Side-chain replacements in a minibinder against an Exiguobacterium helix-turn-helix protein

A surface of strands and loops that mixes hydrophobic and charged side chains poses a chemical problem: a binder must cover the nonpolar groups without stranding the polar ones away from water. Such a site, on the helicase helix-turn-helix domain-containing protein from Exiguobacterium, was the target of an 81-residue helical minibinder. All structures and binding outcomes below were computed, with no measurements behind them.

Target sequence: MSMNQQNRHVLVANKVLIAMSGLTRWTKREESFMYEQHHYNIPGPFLALKWTKSRIRHLLTLLSHCDDKGMLSLVESEALADHARTSVRSLHDNLRLFEQAGLIRYDFHFTGVLSIELIDYLSNYRDLTEESGSIGSKTGYTSIWCGMIRHLMEIDHVNILRVALRALVQVERDIHVQSQEKAILTYDEVKGFLPRYCGHRLAVKGMLDQLSRLFDVQLVEDTKDFLSAVKDNISLKRRIHTVTRPLMFQMKIGEQVDSRRIREAERASTLIGWFDLREVARDFVDFDLLEVPQSSLKSLSDTYGFEACDEVLRSIRNDFLRYGERLQETDVYSLFFQSPVLYLNERLRRLSEKLAIA

Starting binder sequence: SKARARGMRKAYNLYVRSFQELEAKADGPPPALQRRLFRGQRAALKRQLEELARRYPVLTQDDVDQILRAFRRAFRFRYGL

The predicted pose of the binder on its target:
């Protein structure tokens, strides 16, 4: 794994996104805070921090670069700060605050080079626990495509960033988990994430309009439509506290930034690429041994993306077309014929490092 | 100087690659084997850094020693010794 390689899809617990989006002691509304804290079981360290723009950016940067155990090994301060669009000093200040709050531990090994651990990563940052012999999530997690992370880092106003984070959670719950056509946030819910002075209707609408590159948002002001939505949406019933106005925002995430849609499309394309390679290889080698589990190919696609996978698979296919069965006699492909999955991962890792430098 | 910056970048890349090779072997085994794997990997890294310092004489023995100390600190952070 490259020391500066960004996760293609960032997986983050809904409770972490909710905490960063505005469930802080200085922006909370009593009823909204109590409902969300109880429903999501948000860890105390996330509630104790004031989530400024730079702190949100820095935590998202850590999640973008950690491995599946929540470790960032031998990362450069400059690379992390550049990703978050902050100074290195701002990064180091926030790492100190995160450590003091119990969110991370870290150590500098070399000037500008450090390792970071997200404390209790699976439980705190992924909402994954092992109970009764299985691993499950009680309040869910959201998958955020690396391109969406880049767009979030470009948001200059913290309140717009907070609304975007909350909208991502709602899309995950309403669209991806509950299979609804659109996600719904009420006006009262959005007010709950914002300082008092930002809470009037036109300000909230203006902030959501600024997210039009990322979300398709429709304002619904008709009382019949509002009541119909409440009737048809079980998640909405549980989230309604005190309704001051029958006003809501219906939204979708843009197809070009939707992590789940991108992941599924890339996986499908990678599987086709492997099938095409096998069809060519079949003319030269008779291999049940070239069988690679679909789950392995999907994992490679999730890690490296379709474009890198396609480049490697095409390269191998073309070498079969050029050299035929003699490919088996080369040292270059010896690992491929022993373990195609290991060969593909190694080659993709090297390609990924090369592309990240460029 | 540009030569020093280039040499330090190459030294850093060796350090990172060496630690990744260690991780590939040391994630799983018990602590006694982890320590043995560390010692072997550190010795290999030391030889690679000394070769690099011959190519980039601006890299001093102090630089090599600093990187090797950092390698031990990273091991302690990752594995808890």
């Amino acid at each position: 794994m490259s020391m500066n390689q960004q996760n293609r899809h960032v997986l983050v617990a809904n409770k972490v996104l909710i905490a960063m989006s505005g469930l802080t002691r200085w922006t909370k509304r009593e009823e909204s805070f109590m409902y969300e804290q109880h429903h999501y079981n948000i860890p105390g360290p996330f509630l104790a921090l004031k989530w400024t723009k730079s702190r949100i950016r820095h935590l998202l940067t850590l999640l973008s670069h950690c491995d599946d155990k929540g470790m960032l090994s031998l990362v450069e301060s400059e690379a992390l700060a550049d990703h978050a669009r902050t100074s290195v000093r701002s990064l180091h200040d926030n790492l100190r605050l995160f450590e003091q709050a119990g969110l991370i531990r870290y150590d500098f090994h070399f000037t500008g080079v450090l390792s970071i651990e997200l404390i209790d990563y699976l439980s705190n940052y992924r909402d994954l626990t092992e109970e009764s012999g299985s691993i499950g999530s009680k309040t869910g997690y959201t998958s955020i495509w690396c391109g969406m992370i880049r767009h979030l880092m470009e948001i200059d106003h913290v309140n717009i960033l907070r609304v975007a984070l909350r909208a991502l959670v709602q899309v995950e719950r309403d669209i991806h988990v509950q299979s609804q056509e659109k996600a719904i946030l009420t006006y009262d819910e959005v007010k709950g994430f914002l300082p008092r002075y930002c809470g009037h209707r036109l300000a909230v609408k203006g902030m959501l309009d600024q997210l039009s590159r990322l979300f398709d948002v429709q304002l619904v002001e008709d009382t019949k439509d509002f009541l119909s939505a409440v009737k048809d949406n079980i998640s909405l019933k549980r989230r309604i506290h005190t309704v001051t106005r029958p006003l809501m925002f219906q939204m979708k995430i843009g197809e070009q930034v939707d992590s789940r849609r991108i992941r599924e499309a890339e996986r499908a394309s990678t599987l086709i690429g492997w099938f095409d390679l096998r069809e060519v290889a079949r003319d030269f080698v008779d291999f049940d041994l070239l069988e690679v589990p679909q789950s392995s190919l999907k994992s490679l696609s999730d890690t490296y993306g379709f474009e890198a996978c396609d480049e490697v698979l095409r390269s191998i296919r073309n070498d079969f077309l050029r050299y035929g069965e003699r490919l088996q006699e080369t040292d270059v492909y010896s690992l491929f014929f022993q373990s195609p999955v290991l060969y593909l991962n190694e080659r993709l890792r090297r390609l990924s490092e090369k592309l990240a430098i460029a | 100087s540009k030569a020093r910056a280039r040499g330090m970048r190459k030294a850093y890349n060796l350090y990172v690659r060496s630690f990744q090779e260690l991780e590939a072997k040391a994630d799983g085994p018990p602590p006694a084997l982890q320590r043995r794997l560390f010692r072997g990997q550190r010795a290999a890294l030391k030889r690679q850094l000394e070769e690099l310092a011959r190519r980039y004489p601006v890299l001093t023995q102090d630089d090599v020693d600093q990187i090797l100390r950092a390698f031990r600190r990273a091991f302690r952070f990752r594995y808890g010794l």

Each mutant was made from, and compared with, the working design, meaning the best sequence up to that point.

1. The variant with lysine in place of Tyr15 was predicted to bind far worse. In the binder's first helix, the tyrosine had rested against target Leu74, whereas the mutant could not be placed reliably on the target. A charged amine was probably a poor partner for that hydrocarbon side chain, and tyrosine was kept.

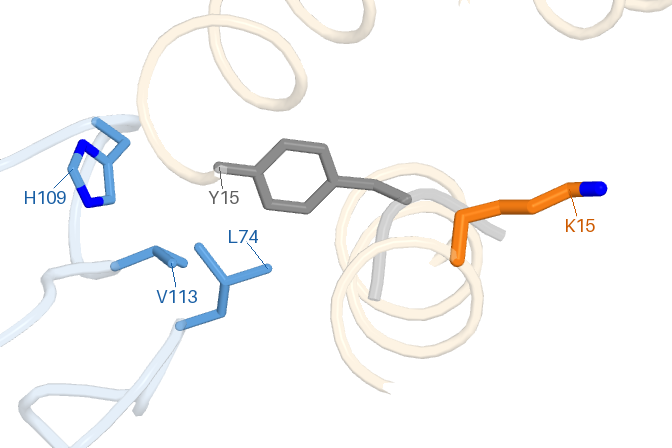
Lysine (orange) in place of binder Tyr15 (gray), overlaid on the earlier pose, with target Leu74, His109 and Val113 in blue. Each close-up shows one of several predicted models, with close polar atoms joined by dashes; the description keeps to bonds found in a majority of the models.

2. When glutamate in place of Ile67 was modeled, the complex was greatly destabilized. The isoleucine, in the third helix, had touched target Phe110, and no dependable binding arrangement emerged with glutamate. The likely cost was removing water from a carboxylate beside an aromatic ring. The mutant was discarded.

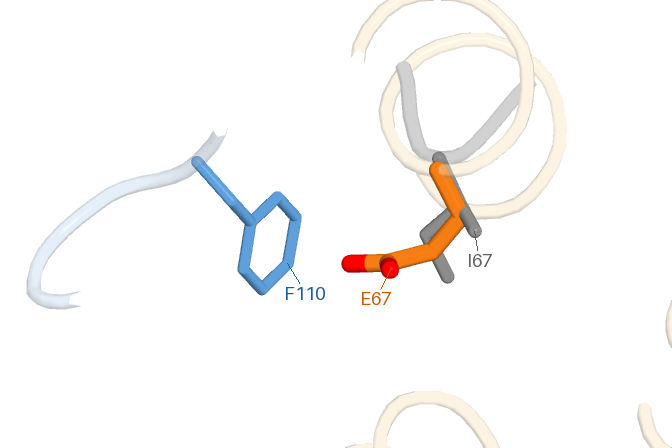
Glutamate in place of binder Ile67, overlaid on the earlier pose, with target Phe110.

3. Valine in place of Arg78 was expected to weaken binding severely. This third-helix arginine had lain near the like charge of target Lys69, yet removing it left the binder's position uncertain. Relieving repulsion should have helped, so that contact did not explain the result. Arginine stayed.

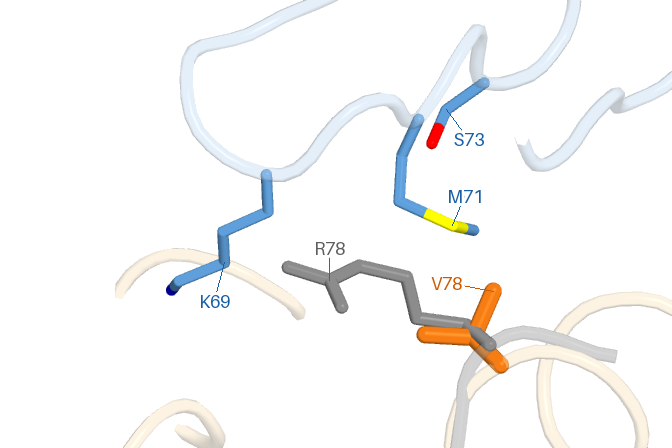
Valine in place of binder Arg78, overlaid on the earlier pose, with target Lys69, Met71 and Ser73.

4. With arginine in place of Pro29, predicted binding improved. Neither residue at this loop position touched the target consistently, and elsewhere binder Ile67 lost its contact with target Phe110. The contacts offered no reason for the gain, although removing proline may have let the loop relax. Arg29 entered the working design.

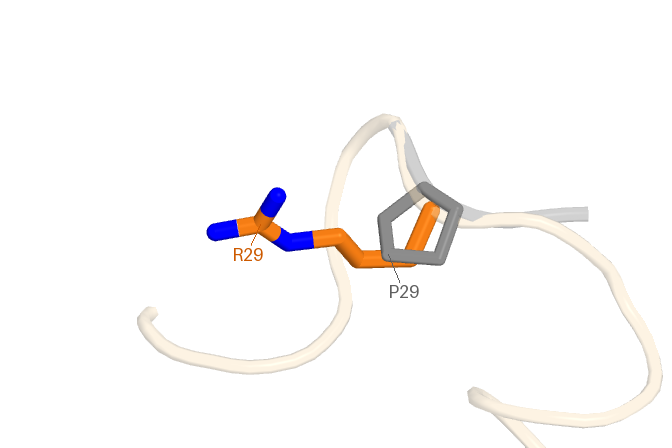
Arginine in place of binder Pro29, with no target residue near enough to draw.

5. The mutant with tyrosine in place of Phe77 looked like a large step backward in the predictions. From the third helix, the phenylalanine had nestled among target Met71, Arg105, Tyr106, Asp107, His109, Ser115, Ile116 and Glu117, with a backbone hydrogen bond to Arg105. Tyrosine gave no trustworthy pose, suggesting that this pocket accommodated an added hydroxyl poorly. It was not adopted.

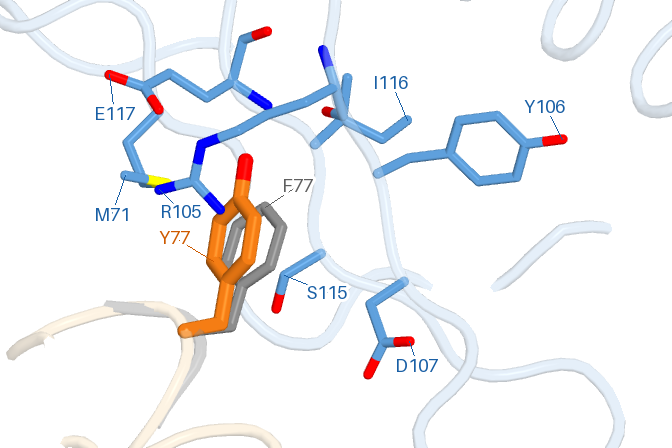
Tyrosine in place of binder Phe77, overlaid on the earlier pose, with target residues including Met71, Arg105, Asp107 and Ser115.

6. The variant with histidine in place of Ile67 was predicted to bind better. Histidine regained the contact with target Phe110 that isoleucine had lost. Binder Asp27 also formed a salt bridge to target Lys69, and binder Ala74 met target Leu74. A largely neutral ring plausibly suited the aromatic neighbor in a way that glutamate had not. His67 was carried forward.

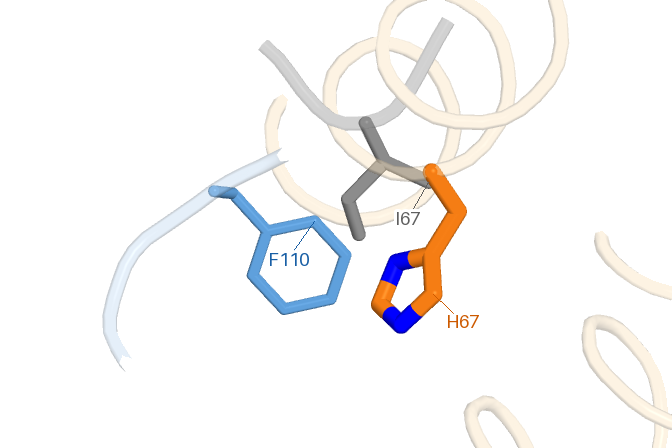
Histidine in place of binder Ile67, with target Phe110.

7. When serine in place of Arg73 was modeled, the complex was stabilized. This third-helix arginine had lain against target Asp107, forming a salt bridge with it and a hydrogen bond to the backbone of target Phe108. Serine instead touched and hydrogen-bonded to target His109. A short polar group may have cost less to immobilize and desolvate than a long charged one. The serine was retained.

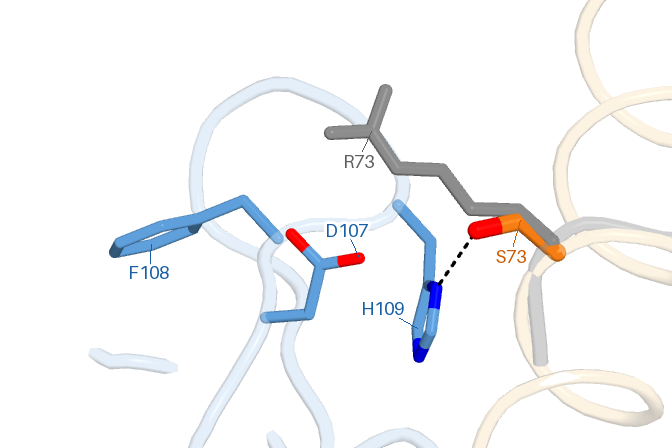
Serine in place of binder Arg73, with target Asp107, Phe108 and His109.

8. Leucine in place of Asp27 was expected to weaken binding. The loop's salt bridge to target Lys69 disappeared, and leucine found no lasting partner. Binder Phe19 and Arg78 also lost contact with target Ser73. A new backbone hydrogen bond between binder Ala74 and target His109, and the separation of binder Arg78 from target Lys69, apparently did not compensate. Aspartate stayed.

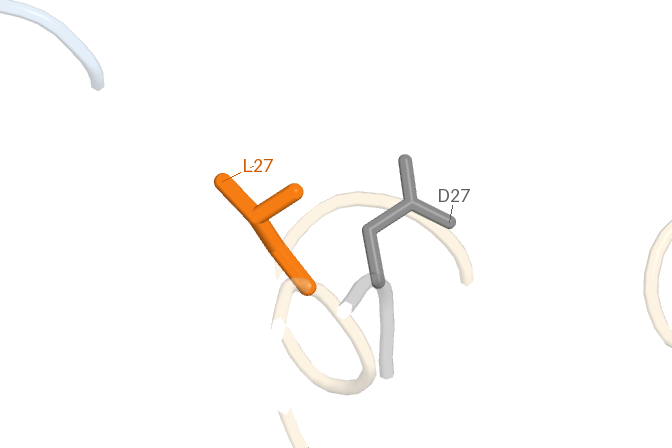
Leucine in place of binder Asp27, with the earlier binder overlaid on the new pose and no target residue near enough to draw.

9. With leucine in place of Tyr15, computed binding improved. Both side chains lay against target Leu74 and Phe110, while binder Ala70 and Ala74 lost contact with target His109, so the contacts alone did not account for the gain. Taken with the lysine mutant, the result suggested a preference for a compact, wholly nonpolar side chain. Leu15 joined the working design.

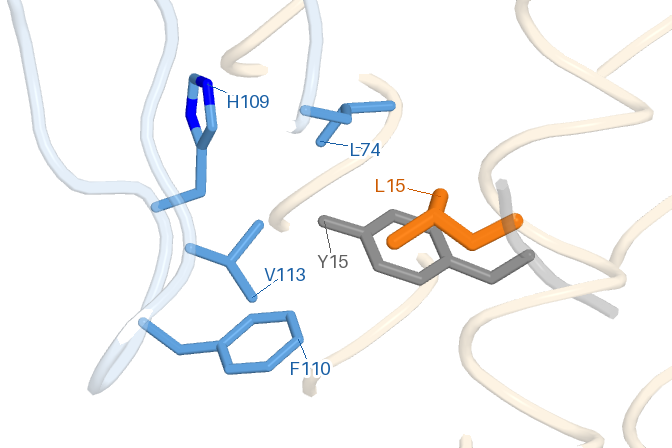
Leucine in place of binder Tyr15, with target Leu74, His109, Phe110 and Val113.

10. Tyrosine in place of Phe77, tried in the updated working design, again looked like a predicted setback. The ring still met target Met71, Asp107 and Ser115, but lost Arg105, Tyr106, Ile116 and Glu117, along with the backbone hydrogen bond. Among other changes, binder Glu23 exchanged its hydrogen bond to target Ser73 for a salt bridge to target Arg349. The hydroxyl probably kept the ring from seating fully, and phenylalanine remained.

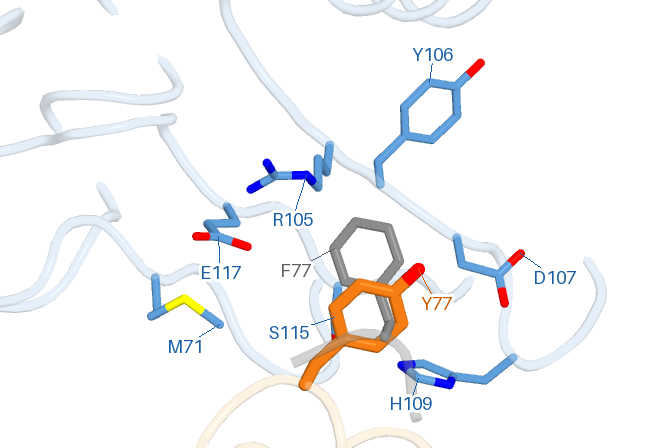
Tyrosine in place of binder Phe77, with target Met71, Arg105, Tyr106, Asp107, His109, Ser115 and Glu117.

11. The variant with isoleucine in place of Phe19 was predicted to bind far worse. The first-helix ring had covered target Ser73 and Leu74, whereas isoleucine only grazed target Met3 and Leu74. The binder shifted, gaining a hydrogen bond from its Gln20 to target Glu353 but losing the links from its Glu23 and Asp27 to target Ser73 and Lys69. The smaller, branched side chain seemed unable to brace this region and was rejected.

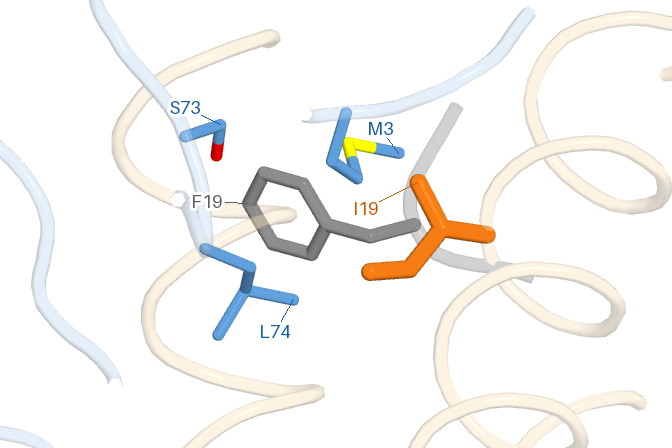
Isoleucine in place of binder Phe19, with target Met3, Ser73 and Leu74.

12. When phenylalanine in place of Gln20 was modeled, the stability of the complex was essentially unaffected. The first-helix glutamine had only brushed target Arg349 and Glu353, and the ring leaned on target Met3 instead. This nonpolar contact was perhaps too peripheral to matter, and glutamine was kept.

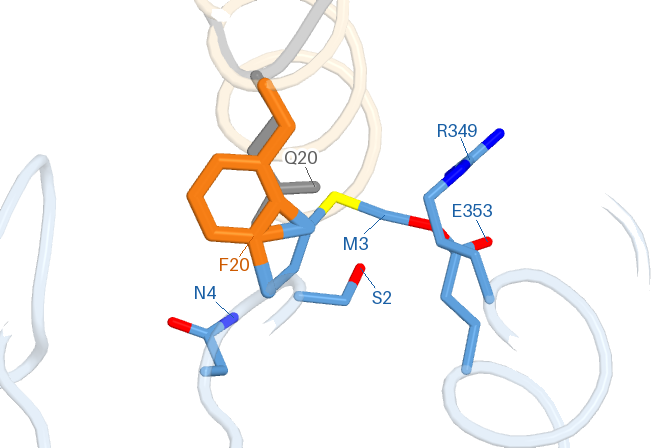
Phenylalanine in place of binder Gln20, with target Ser2, Met3, Asn4, Arg349 and Glu353.

13. Glutamate in place of Ala44 was expected to leave binding much as it was. Neither residue at this second-helix position engaged the target, so the added charge presumably faced solvent. The working design was unchanged.

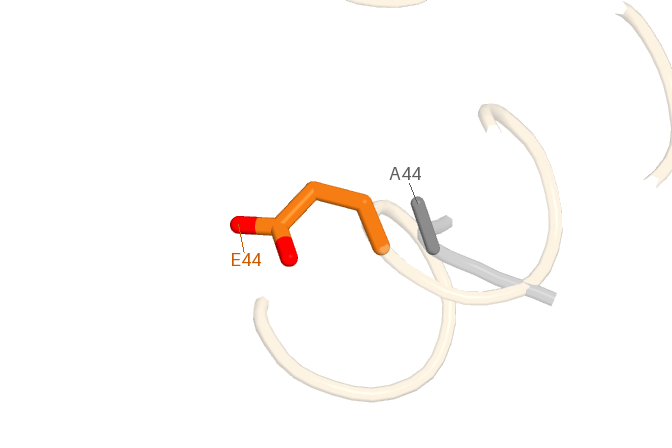
Glutamate in place of binder Ala44, with no target residue near enough to draw.

14. With aspartate in place of Glu23, predicted binding held about steady. The shorter first-helix acid lost the hydrogen bond to target Ser73 and stayed near the like charge of target Asp67. Binder Arg78 lost its salt bridge to that same target aspartate, while binder Ala70 regained target His109. These changes were apparently minor or offsetting, and glutamate remained.

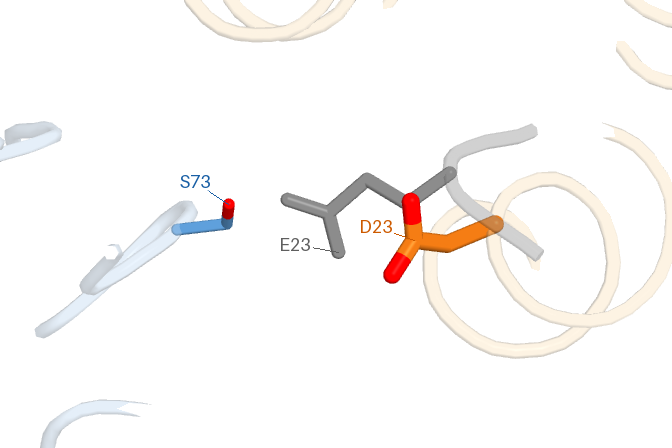
Aspartate in place of binder Glu23, with target Ser73.

15. The mutant with isoleucine in place of Gln20 looked like a major loss in modeled binding. Isoleucine made no persistent contact, and the binder moved. Its Glu23 and Phe77 lost their hydrogen bonds to target Ser73 and Arg105, and its own Ser73 no longer packed against target His109. Because phenylalanine had been tolerated here, branching close to the helical backbone was a likelier cause than bulk or hydrophobicity. The mutant was discarded.

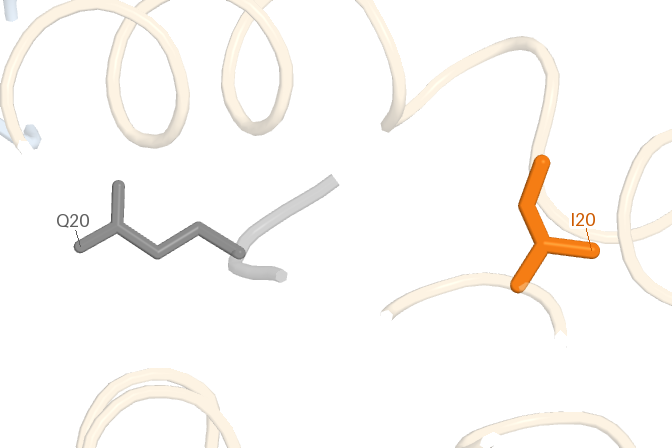
Isoleucine in place of binder Gln20, with the earlier binder overlaid on the new pose and no target residue near enough to draw.

16. The variant with leucine in place of Gln66 was predicted to bind about as well. Both residues reached target Phe110 from the third helix, suggesting that glutamine already supplied the useful packing. The replacement was not carried forward.

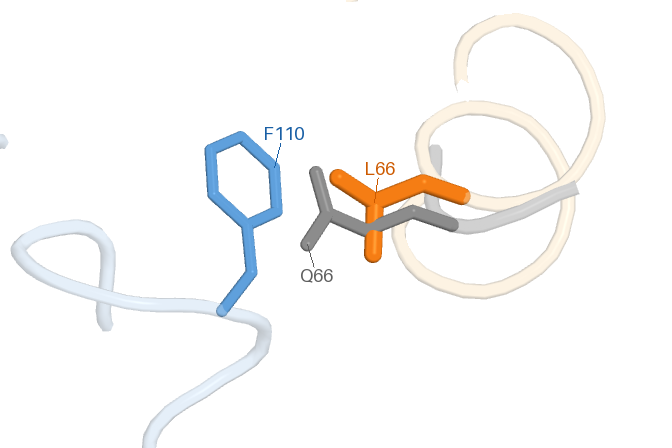
Leucine in place of binder Gln66, with target Phe110.

The best design overall was mutant 9, which combined Leu15, Arg29, His67 and Ser73. It was predicted to bind far better than the starting design, and its interface was modeled with confidence.

Final binder sequence: SKARARGMRKAYNLLVRSFQELEAKADGRPPALQRRLFRGQRAALKRQLEELARRYPVLTQDDVDQHLRAFRSAFRFRYGL

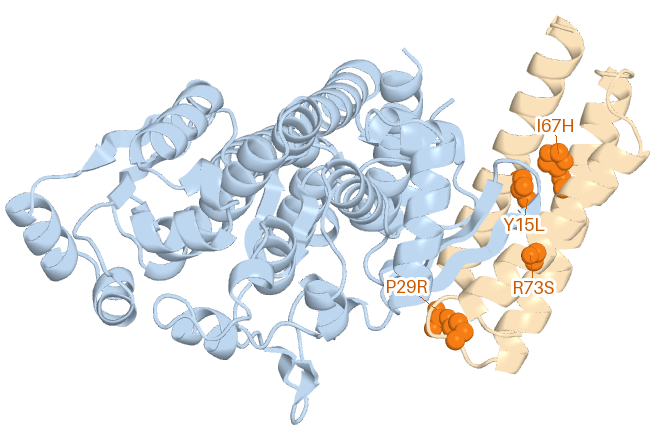
The whole final complex, with the target in pale blue, the binder in pale orange and the side chains that differ from the start as orange spheres.

The predictions favored an interface carried by the binder's first and third helices. Its nonpolar positions did best with phenylalanine at 77 in the pocket among the target's strands, phenylalanine at 19 over target Ser73 and Leu74, and leucine at 15 against target Leu74 and Phe110. Around these, the preferred binder residues were histidine at 67 beside target Phe110, a small hydrogen-bonding serine at 73 facing target His109, and aspartate at 27 opposite target Lys69. Arginine was favored at binder position 78, where it ultimately paired with target Asp67, and at 29, for reasons the contacts left open. Binder Arg9, Tyr12, Asn13 and Arg17 also met the target but were never varied.

Binder positions 23, 44 and 66 each tolerated the replacement tried, without benefit. The predictions argued against lysine at 15 or glutamate at 67 beside the hydrophobic patch, aliphatic residues in place of the charges at 27 and 78, β-branched isoleucine at 19 or 20, and a hydroxyl on the ring at 77.